Designing a minibinder against cytochrome c556 from Aurantimonadaceae

Target sequence: MRISSFRISTSILAAASMLFAASAVAQNTAPIKERQELMESNGDSAKAASAMIKGEQPFDAAKAKQIFNDIHGVAMKFGDYFPEDSKTGNETEAAPAIWEQPEEFEAALTKFQEESATAMEASVEDLESFRQQFGMVAENCKGCHEDFRIDDD

Starting binder sequence: MSDSSSSSSSRRARARLFSLFAQVPGKGNRSTIFRILDEAQEVIEDGSDEDLDFVEELLDALEEIDDEDPNADFLIADAYARLEARRER

All structures and effects on binding described here are a prediction model's estimates, and none was measured.

The first variant made the binder edits S31V+D66L+D69M. S31, in helix 2, had hydrogen-bonded to target D153, while in the loop before helix 4, D66 had grazed target K47 and D69 had formed a salt bridge with target R149. The variant came out behind in the prediction, so the starting design remained the parent sequence. V31 rested against target D151, and neither L66 nor M69 found a steady partner. Trading polar bonds for unpaired hydrophobic groups probably hurt, although binder D67 gained a salt bridge to target K47.

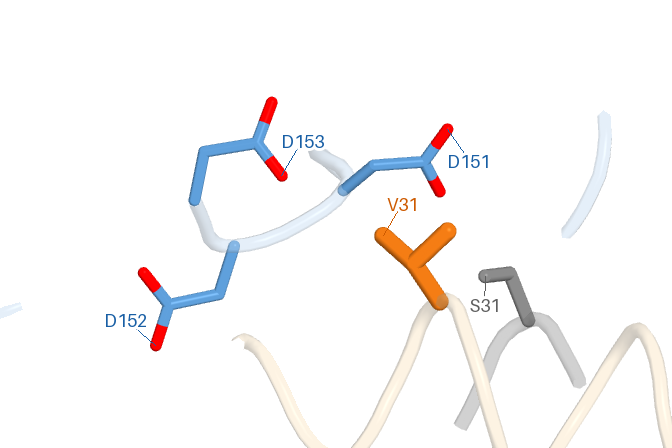
S31V near target D151, D152 and D153, with the old side chain gray, the new one orange and target residues blue. The close-ups each come from a single predicted structure, whose polar contacts are dashed; the text counts only contacts that most of the models share.

F74N+D78Y+E84S altered helix 4. F74 had filled a pocket lined by target N42, A46, I71, F134, V137, A138 and C141, with D78 against target A138 and E84 against R131. The prediction put this variant behind the parent sequence. N74 reached only N42, A46 and C141, whereas Y78 spread across G135, A138 and E139, and S84 hydrogen-bonded to R131. A short amide in a largely nonpolar pocket was the likeliest cost, though the edits were not separated.

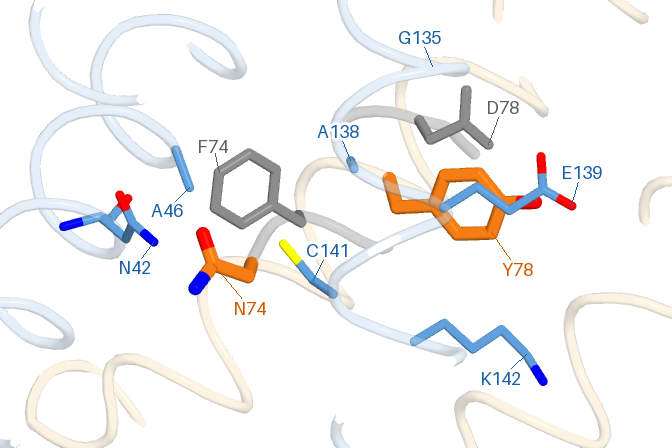
F74N and D78Y among target N42, A46, G135, A138, E139, C141 and K142.

L75R+A77R placed arginines in helix 4, where L75 had leaned on target K142 and A77 had sat against target S50 and F134. This pair fell far behind in the prediction, with no reliable bound arrangement. R75 would have brought positive charge next to a lysine, and R77 probably lacked room in a space suited to a methyl group. Either could have disrupted the fit.

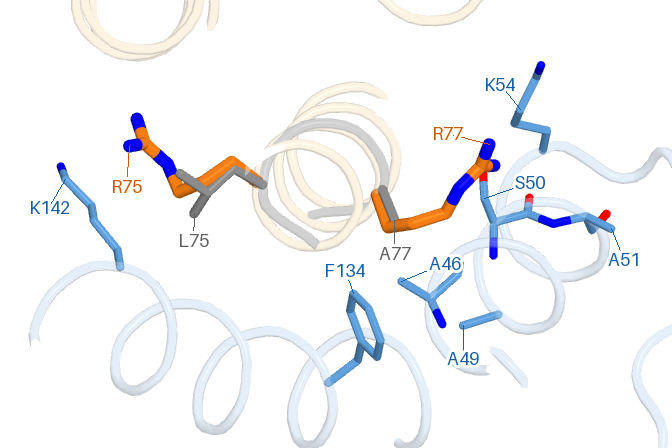
A77R and L75R laid onto the parent sequence's pose, near target A46, S50, F134 and K142.

In R30P+A77K+E88D, the helix 2 residue R30 had paired with target E93 and lain against R149 and D152. A77 had faced target S50 and F134, and E88, at the end of helix 4, had paired with target R131. The variant came out far behind, and the model could not settle on a placement for it. A long, charged residue at 77 was again a suspect, but proline also removed the charge at 30, and the shorter D88 may not have reached its partner.

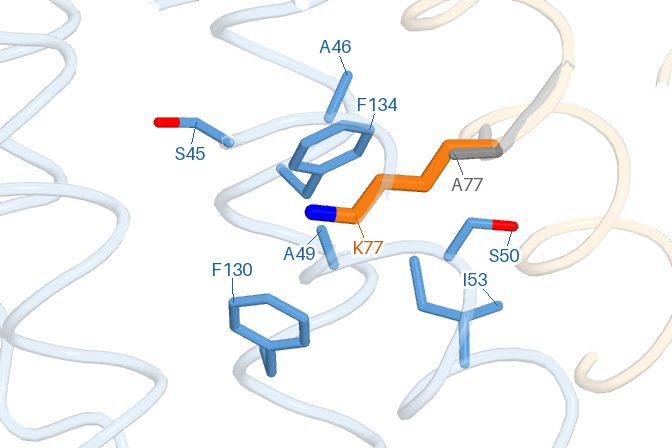
A77K laid onto the parent sequence's pose, near target A46, A49, S50, I53 and F134.

Q41L+A85D changed Q41 in helix 2, which had no lasting target contact, and A85 in helix 4, which had only brushed target R131. It came out ahead in the prediction and became the parent sequence. D85 lay against R131 and formed a salt bridge with it, while L41 still had no regular partner. The added charge pair was the most evident explanation, though leucine may also have favored the helix.

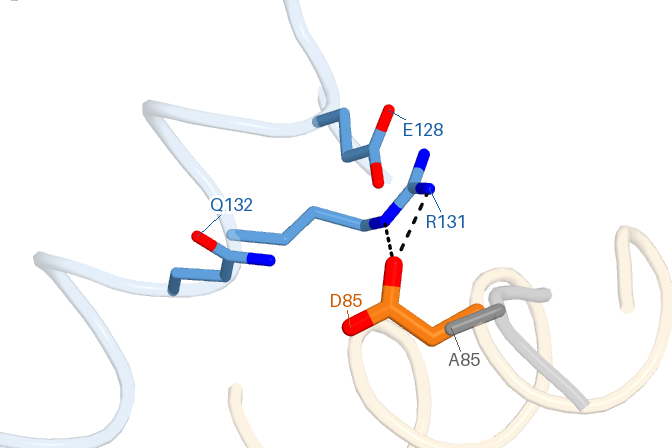
A85D beside target E128, R131 and Q132.

R30E+D38Q changed charges in helix 2. R30 now had salt bridges to target E93 and D152, and D38 had one to target K142. In the prediction, the variant trailed the parent sequence. E30 paired with target R149 but sat near the like-charged E93, Q38 hardly reached K142, and binder S31 lost its hydrogen bond to target D153. The new pairing apparently did not repay these losses along a mostly acidic stretch of the target.

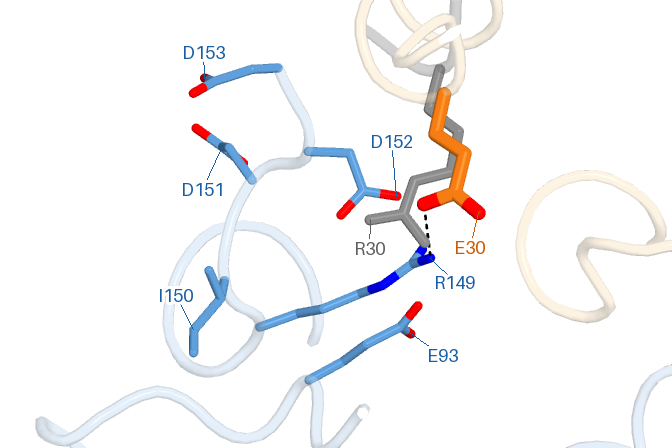
R30E near target E93, R149, D152 and D153.

F74M was a single edit in the pocket, where the binder's phenylalanine touched target N42, A46, I71, F134, A138 and C141. Methionine came out ahead in the prediction and was carried forward. It kept all those contacts except I71, while binder A77 gained contact with target A46 and binder P70 shifted from target G43 toward E40. A flexible nonpolar chain may have filled the pocket while letting helix 4 seat more comfortably than the rigid ring had.

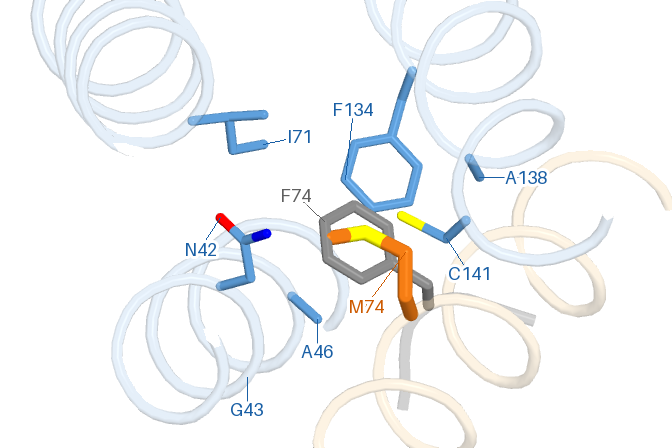
F74M in the pocket formed by target N42, A46, I71, F134, A138 and C141.

D38N+D69P+E84K removed acidic side chains from the binder. D38 had paired with target K142, D69 had paired with target R149, and E84 had rested on target R131. The prediction placed the variant behind. N38 and P69 made only glancing contacts, and K84 stayed against R131, now with the same charge. Lost salt bridges and probable repulsion offered a reasonable joint explanation.

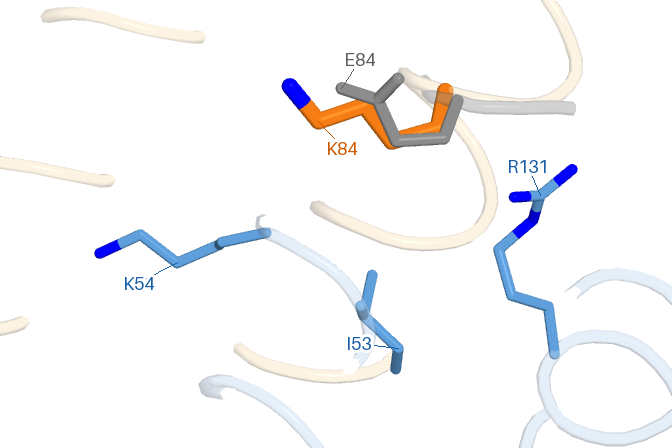
E84K near target I53, K54 and R131.

E63R+D73N changed E63 in helix 3, which had hydrogen-bonded to target S50 and paired with K54, and D73 in helix 4, which had lain against target K47. The variant came out about level in the prediction and was not kept. R63 paired with target E56, the binder's own E56 and D60 took over target K54, and N73 stayed against K47. This edge of the interface seemed able to exchange charge partners at little cost.

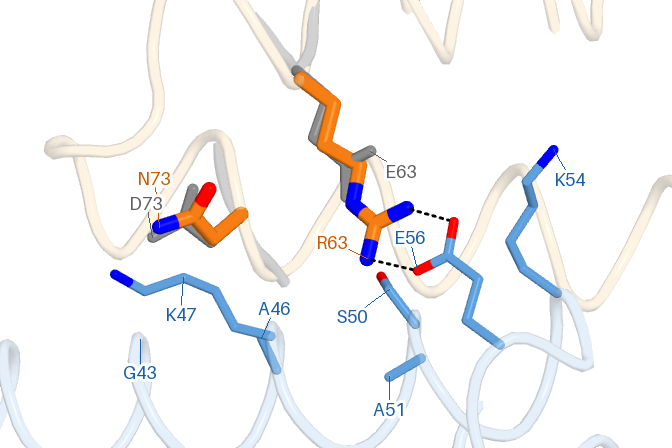
E63R and D73N near target K47, S50, K54 and E56.

M74D replaced the methionine seated among target N42, A46, F134, A138 and C141. It landed far behind the parent sequence, and no dependable complex was predicted. Burying a carboxylate strips away its water, and this pocket offered no positive partner in return. Together with the phenylalanine, methionine and asparagine results, this suggested that position 74 needed nonpolar bulk.

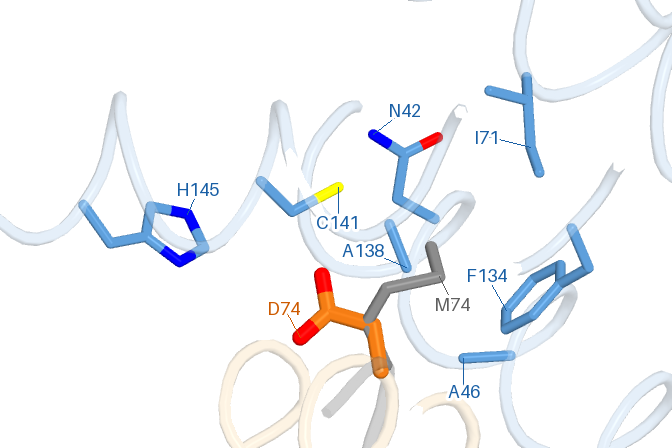
M74D among target N42, A46, F134, A138, C141 and H145.

D60N+Y80M edited the binder residues around target K54, which D60 in helix 3 had grazed and Y80 in helix 4 had pressed against. This variant came out behind in the prediction. N60 hydrogen-bonded to K54, and M80 touched both K54 and target I53, so the contacts did not explain the decline. Losing a negative charge or a broad aromatic face beside the lysine may have mattered.

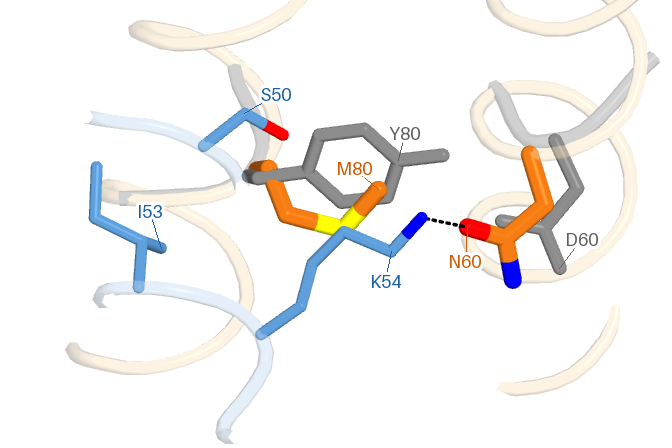
Y80M and D60N near target S50, I53 and K54.

F34Q+N71G+D78L spanned helices 2 and 4. F34 had brushed target R149, N71 had touched and hydrogen-bonded to target H145, and D78 had rested on target A138. The combination moved ahead in the prediction and became the parent sequence. Q34 and G71 made only light contacts, but L78 covered target G135, A138, E139 and K142, and binder L41 now reached K142 too. Leucine plausibly suited the flat glycine and alanine surface and removed an acid near E139. Tyrosine had covered similar ground in a variant that fell behind, but that one also carried F74N, and neither edit at 78 was isolated.

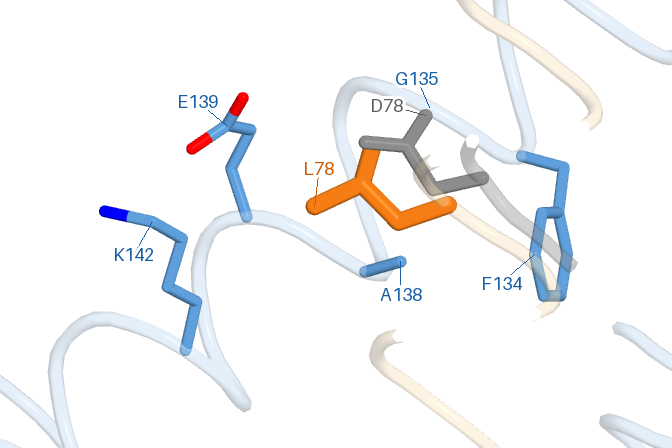
D78L against target F134, G135, A138, E139 and K142.

S31P+P70G changed S31, by now hydrogen-bonded to target D152 and D153, and P70, which began helix 4 against target M39 and E40. The prediction left this pair behind the parent sequence. P31 touched D152 without bonding, and G70 only skimmed target M39 and G43. Like valine before it, proline had no hydroxyl for the acidic tail, and it also lacked a backbone NH. Glycine probably gave up both packing and rigidity.

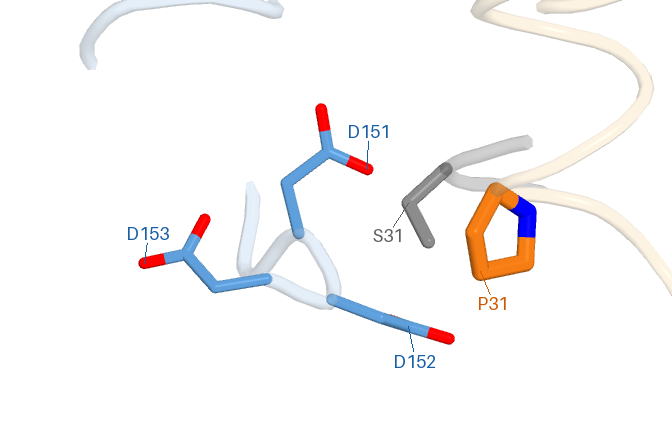
S31P beside target D151, D152 and D153.

D73N+A77H altered helix 4, where D73 now had a salt bridge to target K47 and A77 fitted against target A46 and F134. The variant came out far behind in the prediction. N73 kept only faint contacts, while H77 touched target A46, K47, S50 and F134 and hydrogen-bonded to S50. Since D73N had appeared in a level variant, histidine was the likelier cause. Despite its added contacts, it probably crowded the closely apposed helices, as arginine and lysine may have done.

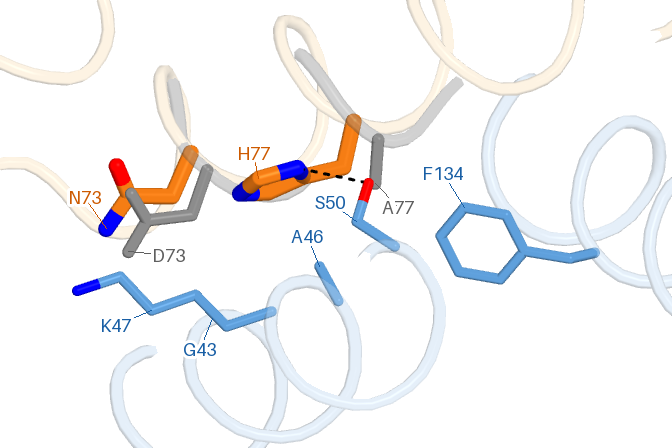
A77H and D73N among target G43, A46, K47, S50 and F134.

D73Q on its own replaced the aspartate paired with target K47. The prediction showed essentially no change, and the parent sequence was retained. Q73 lost the salt bridge but lay against target G43 and K47. The charge at 73 therefore seemed dispensable, which further pointed to H77 as the trouble in the previous variant.

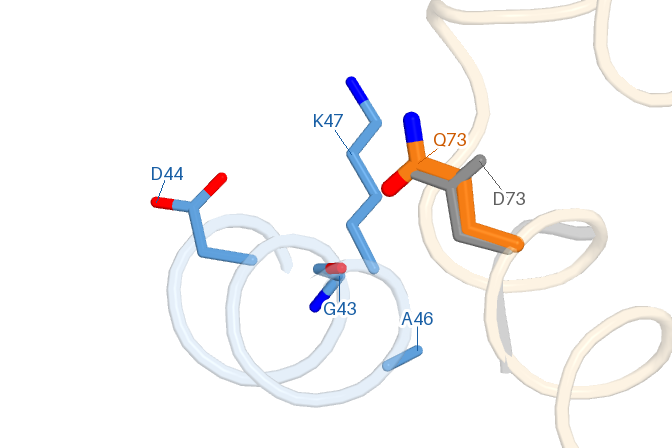
D73Q near target G43, D44, A46 and K47.

D69A trimmed the loop aspartate that paired with target R149. It came out behind in the prediction. A69 had no stable contact with the target, and binder D73 gaining a touch on target G43 did not compensate. This single edit agreed with the variants containing D69M and D69P, suggesting that this salt bridge mattered more than the one at 73.

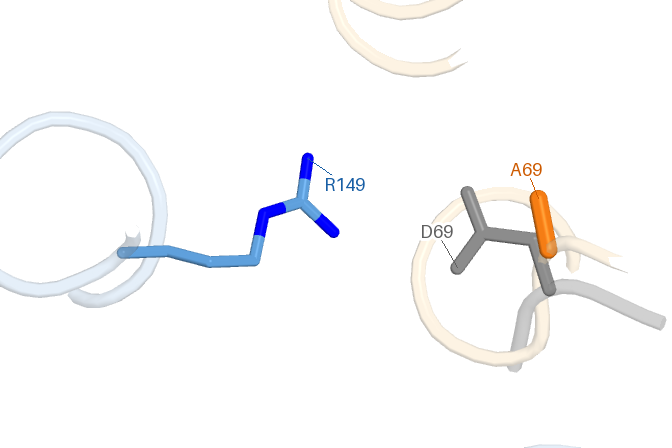
D69A beside target R149.

The best design overall carried F34Q+Q41L+N71G+F74M+D78L+A85D. It came out far ahead of the starting design in the prediction, with a confidently modelled interface.

Final binder sequence: MSDSSSSSSSRRARARLFSLFAQVPGKGNRSTIQRILDEALEVIEDGSDEDLDFVEELLDALEEIDDEDPGADMLIALAYARLEDRRER

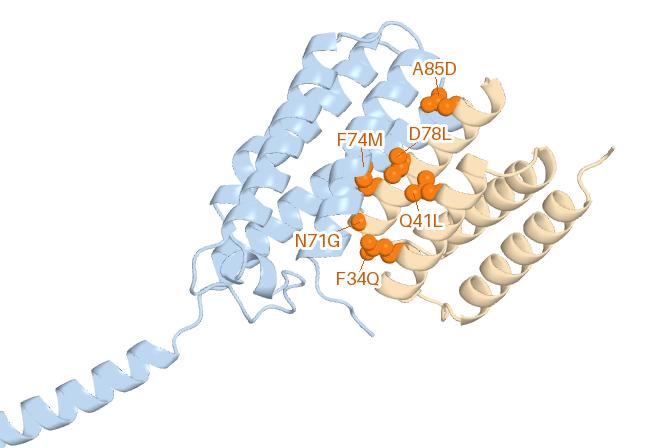
The final complex, with the target pale blue, the binder pale orange and side chains that differ from the start as orange spheres.

The predictions favored a binder whose helix 4 lay close against the target, with a nonpolar center. Position 74 needed a hydrophobic side chain for the pocket around target A46, F134, A138 and C141, with methionine ahead of phenylalanine. Position 77 did best as alanine, and leucine at 78 appeared to suit target G135 and A138. Binder P70, L75 and Y80 supplied packing around this center.

At the rim, the predictions favored acids facing the target's basic residues, most clearly D69 for R149 and, on evidence from combined edits, D38 for K142 and D85, E84 and E88 around R131. The target's acidic E93, D152 and D153 appeared to suit binder R30 and a hydrogen-bond donor at 31. Positions 63 and 73 were more tolerant. The changes to avoid, by these predictions, were a charged or small polar residue at 74, anything bulky at 77, loss of the acid at 69, and probably positive charge facing target R131 or K142.